# Reshaping a nanobody against ribonuclease P protein component 2

Our target is ribonuclease P protein component 2, from Candidatus Woesearchaeota archaeon.

Here is the target sequence: MKPLLPSLRERKRYLVYEIISNGPIQDTKTVSKTFWSAFNRYLGELGCSQAGIMILEDKYNKQNQRGVIRVNNKFVDKIIANLALIDNIDNQKTIVNTVGVSGTLKKAQGKYIAA

And here is the starting nanobody, numbered sequentially along its chain: QVQLVESGGGLVQAGGSLRLSCAASGLTSNTLMVGWFRQAPGKEREFVAAILSDGDTLYADSVKGRFTISRDNSKNTQYLQMNSLKPEDTAVYYCAALSRGSGGNYDTYWYWGQGTQVTVSS

Here is the predicted structure of the unmutated complex.
């Protein structure tokens, strides 16, 4: 008999990132492509699968350049580090900062994006 | 507070090797990675290599296969072994640490060393 704890599913976290740039960055597909290129370069396909990365393009706020990535809680720090190494998006110099991390999408949006 | 002190820079001929050292103090569980950036005259600072808190390593494409990052946890020191050096590797090399905030704020910030000059002559 091997009773398991109530949940063995990996917990998900909602990471809110912010893109700091001189000009606007409004093309969500270019942002996502840049992020995926960085994640694949540093984590590889297996690492990205283990991290459970979902880039929520429809939650990108173009006014404050904040968006949401859903990720396995054990990979949050790796994703923060990979984002911090991104220095160019759409031919603009950028800083990609992590503003906050929440356990639900609603908290992430309400606390960090809905400004 | 995090303090980072680089050493090991100098003049070397193309094809040669150097090992950079970064002595660190003040690293915490909020330190996500420690690594190296470089800046050549008239150019923007660029990423070189890093080691994450779990030991995974990252390299810029321009240095893969030539540079190796490592660390000695007993000395709180990381190393950058630079082999097969080229004139384009000439730059000031900065040790850097990425930390995140605590207390529910995850704002990230970088700490920087003062830099050490590496000059590769042709």
């Amino acid at each position: 008999m091997k009773p398991l704890l109530p949940s063995l599913r990996e917990r998900k976290r909602y990471l809110v990132y912010e893109i700091i740039s001189n000009g606007p960055i409004q093309d969500t597909k270019t942002v996502s492509k840049t992020f995926w290129s960085a994640f694949n370069r540093y984590l590889g396909e297996l690492g990205c699968s283990q991290a459970g990365i979902m880039i929520l393009e429809d939650k990108y706020n173009k006014q404050n350049q904040r968006g949401v990535i859903r990720v396995n809680n054990k990979f949050v720090d790796k994703i923060i580090a990979n984002l911090a190494l991104i220095d160019n998006i759409d031919n603009q110099k950028t800083i990609v900062n992590t503003v906050g991390v929440s356990g639900t999408l609603k908290k992430a949006q309400g606390k960090y994006i809905a400004a | 507070q995090v303090q980072l002190v680089e050493s090991g820079g100098g003049l070397v001929q193309a094809g040669g090797s150097l090992r950079l050292s970064c002595a660190a103090s003040g690293l915490t569980s909020n330190t996500l990675m420690v690594g190296w950036f470089r800046q050549a005259p008239g150019k923007e600072r660029e990423f070189v290599a890093a080691i994450l808190s779990d030991g995974d390593t990252l390299y810029a494409d321009s240095v893969k296969g030539r540079f190796t990052i490592s660390r000695d946890n007993s000395k709180n020191t990381q190393y950058l072994q630079m082999n097969s050096l080229k004139p384009e590797d000439t730059a000031v090399y900065y040790c850097a640490a990425l930390s995140r905030g605590s207390g529910g704020n995850y704002d990230t910030y970088w700490y920087w060393g003062q830099g050490t000059q590496v000059t590769v002559s042709s």

Every structure and outcome we discuss is a computed prediction, with no laboratory measurement behind it.

## Trial 1: D107→G and W110→F

We begin in CDR3 with D107→G and W110→F, and predicted affinity is lower than for the starting design, our baseline. Glycine loses the backbone hydrogen bond to target T98, perhaps because it loosens the loop. Phenylalanine rests against target A84, where tryptophan meets L85. We cannot separate their effects, and we keep neither.

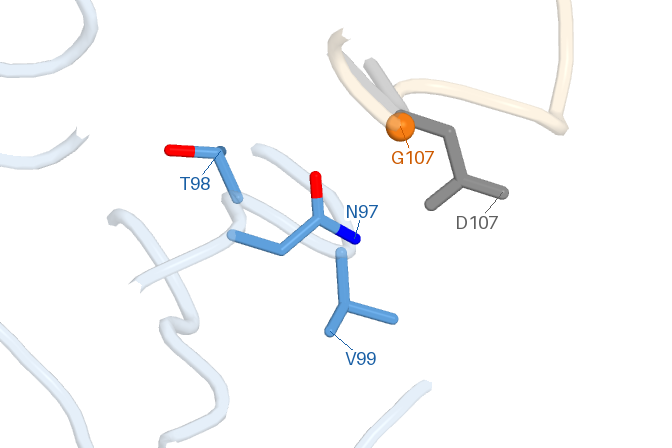
D107→G sits beside target N97, T98 and V99, with the old side chain gray, the new one orange and the target blue. In every panel, a dashed line is a polar contact in that particular model; the description keeps to bonds found in a majority of the models.

## Trial 2: L32→S, D56→R and T108→H

Together, L32→S, D56→R and T108→H are predicted to destabilize the complex severely. No reliable pose emerges, so we can reason only from the baseline. There, binder L32 lies against target D77 and I80, binder D56 pairs with target K78, and binder T108 hydrogen-bonds to target N97. Lost hydrophobic surface and an arginine facing lysine are plausible costs.

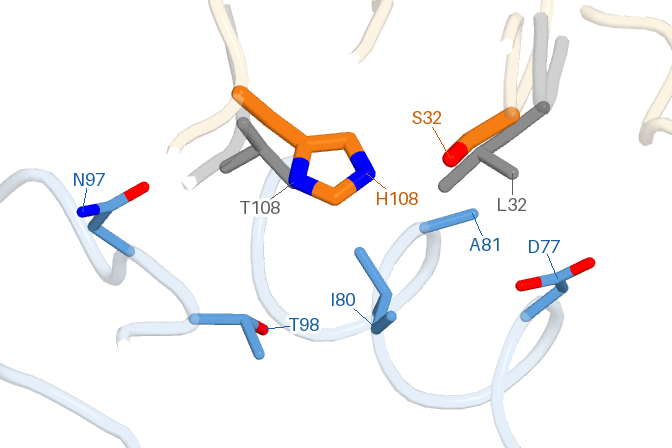
T108→H and L32→S appear with target D77, I80, A81, N97 and T98.

## Trial 3: T108→K

With T108→K alone, predicted affinity is lower. Lysine still hydrogen-bonds to target N97 and reaches I80 and A84, but CDR3 loses its backbone bonds to target N97, T98 and Y112. The long side chain seems to unsettle the surrounding loop.

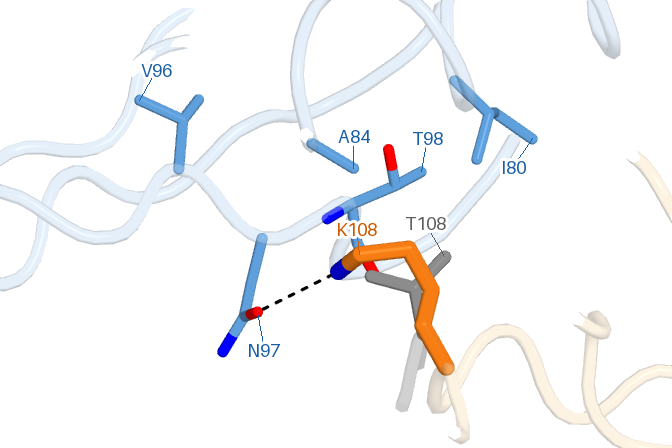
T108→K is shown among target I80, A84, N97 and T98.

## Trial 4: D56→Y

In CDR2, D56→Y leaves predicted affinity essentially unchanged. The salt bridge to target K78 goes, while tyrosine leans on target L43 and K78 and hydrogen-bonds to the backbone of Y42. It looks like an even trade, and the baseline keeps aspartate.

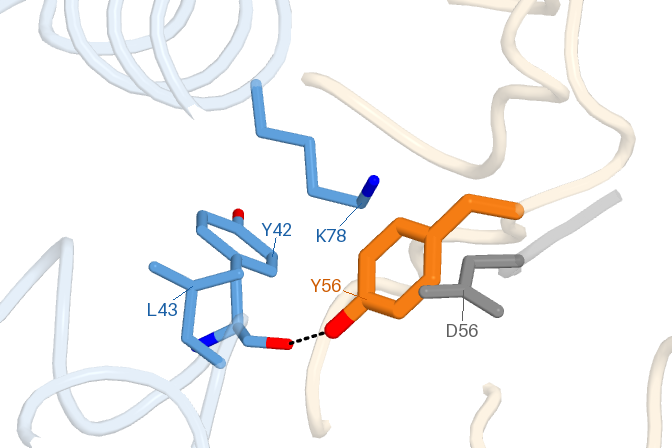
D56→Y faces target Y42, L43 and K78.

## Trial 5: R100→H, G104→I and D107→L

Back in CDR3, R100→H, G104→I and D107→L are predicted to destabilize the complex. Histidine, shorter than arginine and mostly neutral, gives up the salt bridge to target D77. Leucine loses the backbone bond to target T98, while isoleucine preserves the one to target Y112. Either loss could contribute.

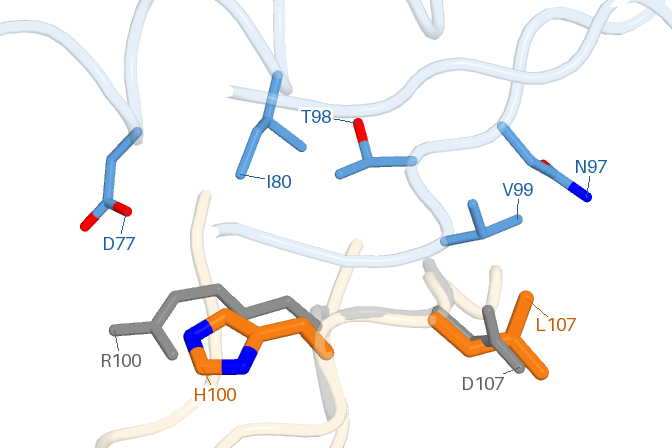
D107→L and R100→H appear with target D77, I80 and N97 through V99.

## Trial 6: L52→P, Y106→Q and D107→G

Next come L52→P, Y106→Q and D107→G, which lower predicted affinity. Proline meets target Y42 instead of K78. The tyrosine ring covers target I80, G100 and V101, whereas glutamine only skims the strand there. Glycine again loses the bond to target T98, although binder T108 picks one up.

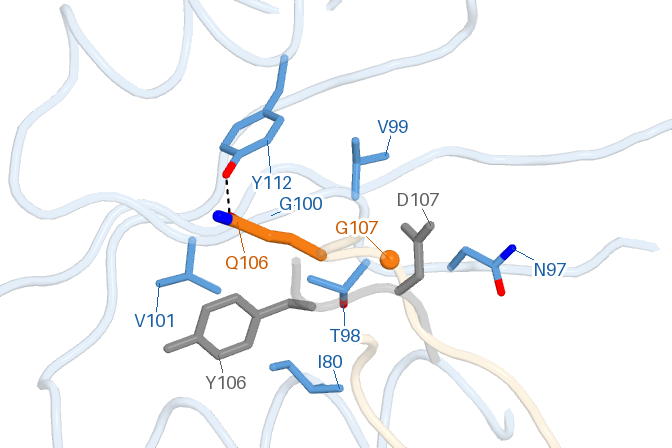
Y106→Q and D107→G are drawn with target I80, N97 through V101, and Y112.

## Trial 7: L32→I

In CDR1, L32→I gives higher predicted affinity. Isoleucine retains leucine's contacts with target D77 and I80 and adds A81, so branching nearer the backbone may fit this helix more snugly. Elsewhere, binder L52 also reaches target A81, and binder Y106 gains a backbone hydrogen bond with target V99. This becomes our baseline.

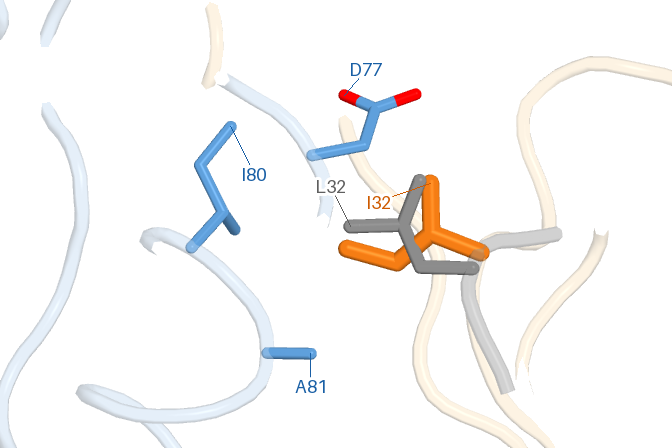
L32→I lies beside target D77, I80 and A81.

## Trial 8: T31→I, T108→S and W110→F

Adding T31→I, T108→S and W110→F is predicted to stabilize the complex. Serine exchanges threonine's bonds to target N97 for bonds to the backbone of T98; perhaps its smaller size lets CDR3 settle against the strand. Phenylalanine keeps target A84 but leaves L85, and binder position 31 makes no lasting contact before or after.

Notice that W110→F also appears in trial 1, with the opposite outcome, so its own contribution remains unclear. All three mutations carry forward.

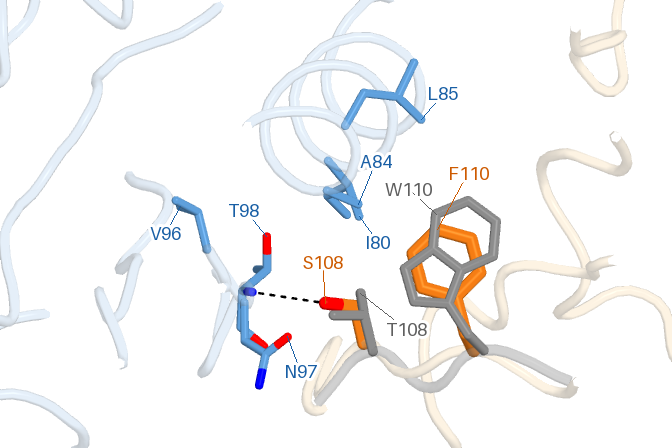
T108→S and W110→F appear with target I80, A84, L85, N97 and T98.

## Trial 9: I32→L, D107→R and S108→I

With I32→L, D107→R and S108→I, predicted affinity is much lower. Arginine finds a salt bridge with target E18 and a backbone bond with T98, but approaches the like-charged target R66. Binder I108 contacts target A84 and N97 in place of serine's hydrogen bonds, and leucine reverses a favorable mutation. A new salt bridge does not guarantee a net gain.

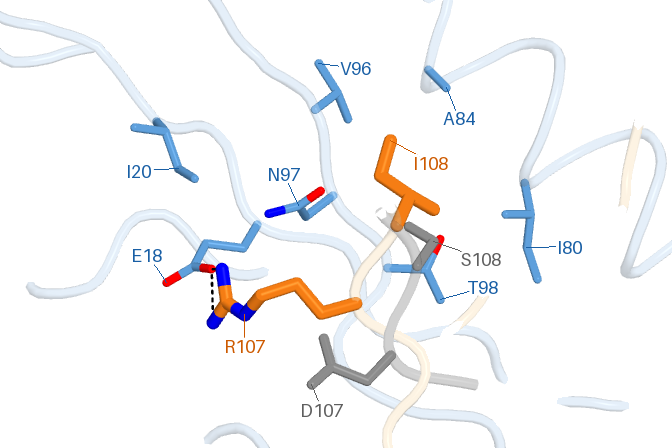
S108→I and D107→R are shown with target E18, A84, N97 and T98.

## Trial 10: M33→W and S108→L

M33→W and S108→L are predicted to destabilize the complex greatly, and the nanobody adopts a different pose. Binder position 33 leaves target A81 and L85 for I95, while binder position 108 abandons target T98 and takes over the vacated patch. The larger side chains may simply not fit the earlier arrangement.

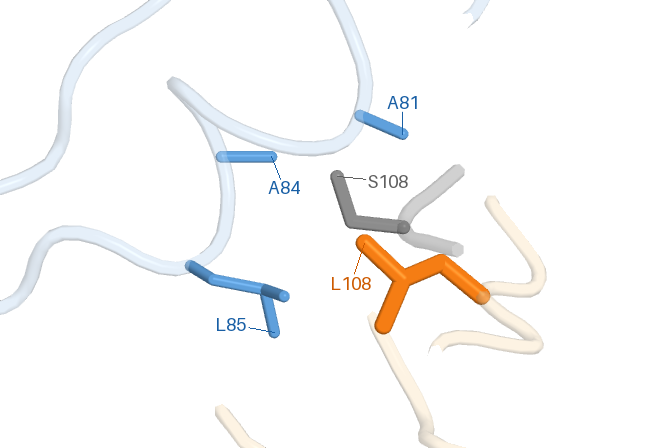
S108→L appears near target A81, A84 and L85, with the old binder laid onto the new pose.

## Trial 11: Y59→G, N105→P and Y106→D

Predicted affinity is far lower after Y59→G, N105→P and Y106→D. Binder positions 59 and 105 only graze the target in the baseline, but the ring at 106 covers target V76, I80, G100 and V101. Aspartate, a poor match for that nonpolar surface, holds none of it. The pose shifts, and binder D61 loses its salt bridge to target R41. Glycine and proline may also disturb their loops.

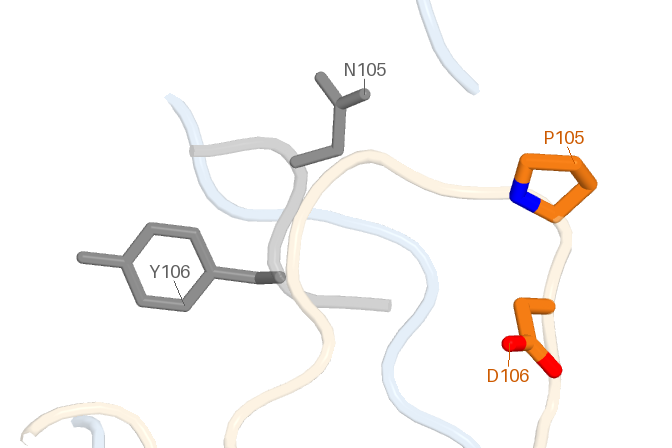
Y106→D and N105→P are shown with the old binder laid onto the new pose and no target residue close enough to draw.

## Trial 12: N105→V and Y106→S

The pair N105→V and Y106→S is predicted to destabilize the complex. Neither new residue stays in touch with the target. Serine is probably too small and polar to replace the ring against target V76, I80, G100 and V101, though valine may share the cost.

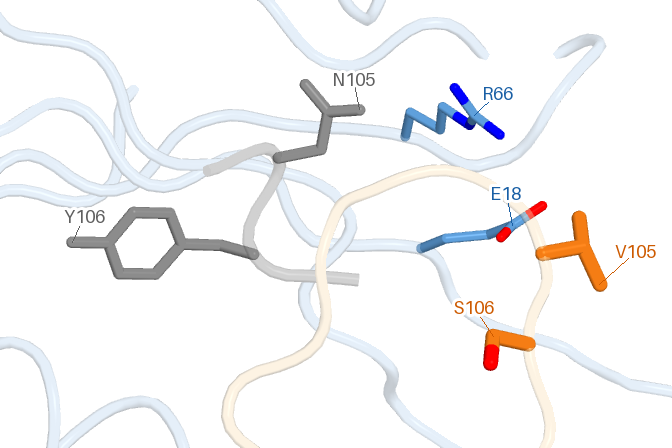
Y106→S and N105→V appear with target E18 and R66, the old binder overlaid on the new pose.

## Trial 13: L52→I, D56→V and Y106→R

When we combine L52→I, D56→V and Y106→R, predicted affinity is lower. Both CDR2 residues turn from target K78 toward Y42, sacrificing a salt bridge, and binder F47 loses touch with target Y42. Arginine merely brushes the target strand, suggesting that size alone cannot replace tyrosine.

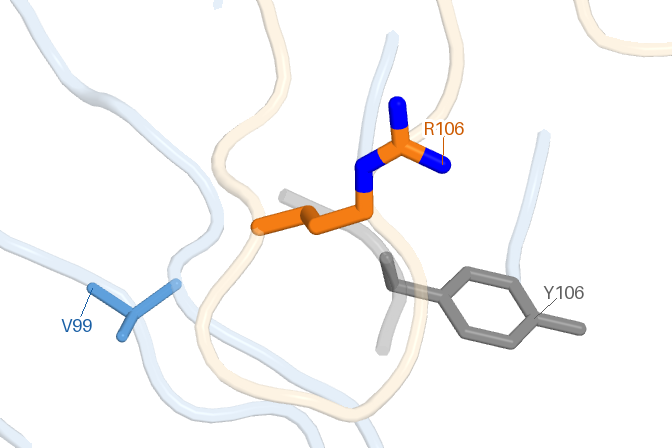
Y106→R is drawn near target V99, with the old binder laid onto the new pose.

## Trial 14: N30→D and L58→Y

Now we make N30→D and L58→Y, and predicted affinity is higher. In CDR2, tyrosine preserves leucine's contact with target Y42 and adds a hydrogen bond to target N82, which a leucine side chain cannot offer. Binder position 30 has no stable contact either way, so tyrosine is the likelier explanation, though it is not tested alone. Both mutations join the baseline.

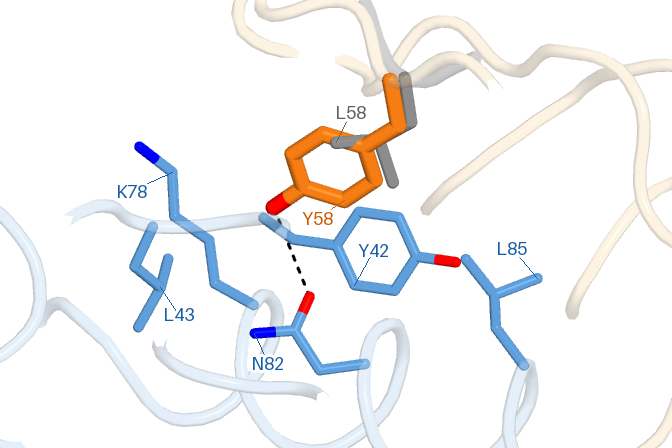
L58→Y sits among target Y42, L43, K78, N82 and L85.

## Trial 15: D56→N and Y58→R

D56→N with Y58→R is predicted to destabilize the complex substantially. Asparagine trades the salt bridge with target K78 for contact with Y42. Arginine leaves target Y42 and N82 for L85, and the pose moves. Making CDR2 more positive near a target lysine probably works against it.

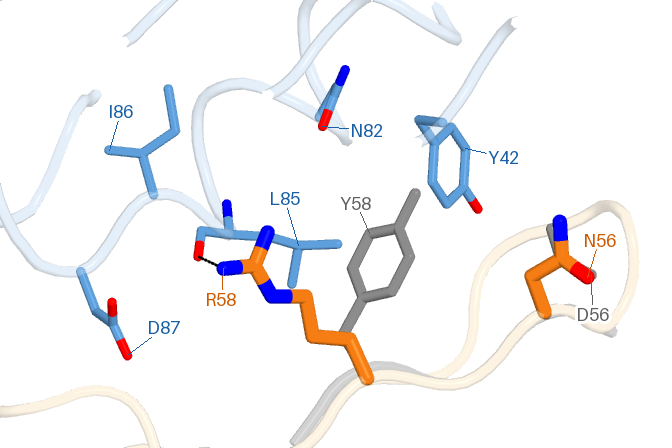
Y58→R and D56→N appear with target Y42, N82 and L85, the old binder overlaid on the new pose.

## Trial 16: M33→I and D107→W

For M33→I and D107→W, predicted affinity is much lower. Flexible methionine reaches target A81 and L85, whereas the shorter isoleucine hardly meets A81. Tryptophan gains contact with target V99, but that either fails to compensate or brings a cost of its own.

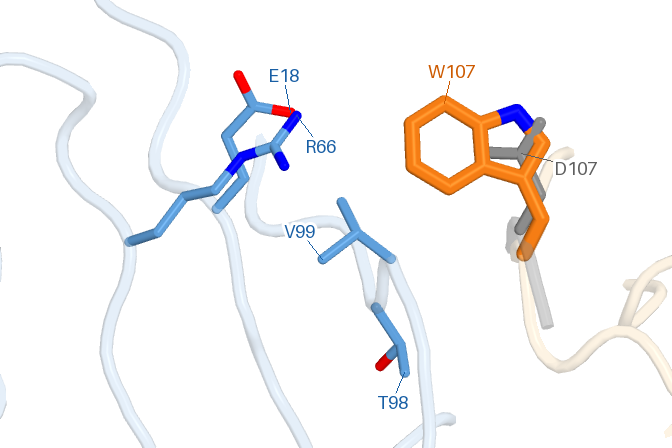
D107→W is shown with target E18, R66, T98 and V99.

## Trial 17: I31→F, I32→L and F110→L

I31→F, I32→L and F110→L are predicted to destabilize the complex sharply. Binder position 31 still lacks a steady partner, position 32 keeps target D77 and I80, and position 110 nearly loses target A84. These modest contact changes do not explain so large a drop, although trial 7 already favors isoleucine at 32. The baseline stands.

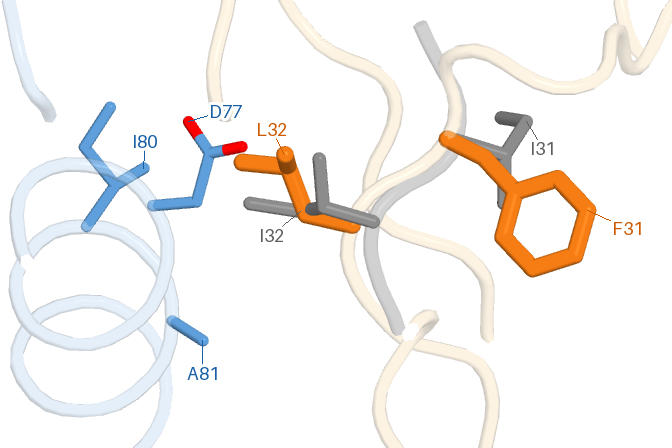
I32→L and I31→F appear with target D77, I80 and A81.

## What this target wants from a binder

Our best design comes from trial 14 and carries N30→D, T31→I, L32→I, L58→Y, T108→S and W110→F. Its predicted affinity is far higher than at the start, and its interface is modelled with confidence.

Here is its sequence: QVQLVESGGGLVQAGGSLRLSCAASGLTSDIIMVGWFRQAPGKEREFVAAILSDGDTYYADSVKGRFTISRDNSKNTQYLQMNSLKPEDTAVYYCAALSRGSGGNYDSYFYWGQGTQVTVSS

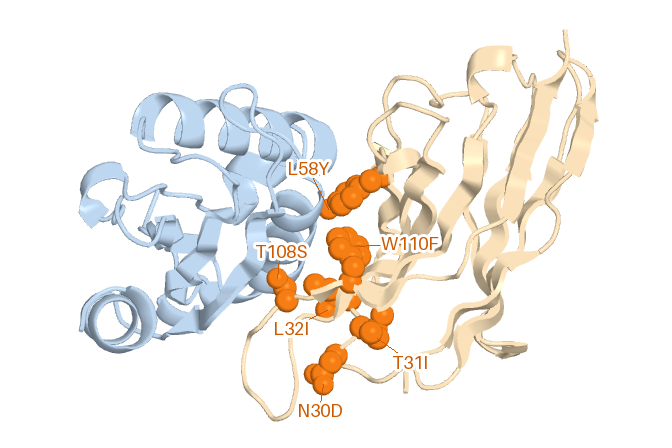
The whole final complex shows the target in pale blue and the binder in pale orange, with side chains that differ from the start as orange spheres.

The predictions favor closely fitted nonpolar side chains over the target's helical patch of I80, A81, A84 and L85. Binder I32, M33, F47, L98 and F110 supply them, and isoleucine at 32 is the only gain we isolate. They also favor aromatic rings at binder Y106, spanning target I80, G100 and V101, and at binder Y58, which meets target Y42 and hydrogen-bonds to N82.

Around this core, the favored design matches charges: binder D54 and D56 with target K78, binder R100 with target D77, binder E44 with target K93, and binder D61 with target R41. Tyrosine is tolerated at binder position 56. At 108, a small hydroxyl side chain suits the backbone of target T98.

Finally, the predictions disfavor bulk at binder position 108, removing the ring at 106, replacing M33 or D107, and adding positive charge at 56 or 58. Apart from lysine at 108, those warnings come from combined mutations, so we should treat them as tendencies.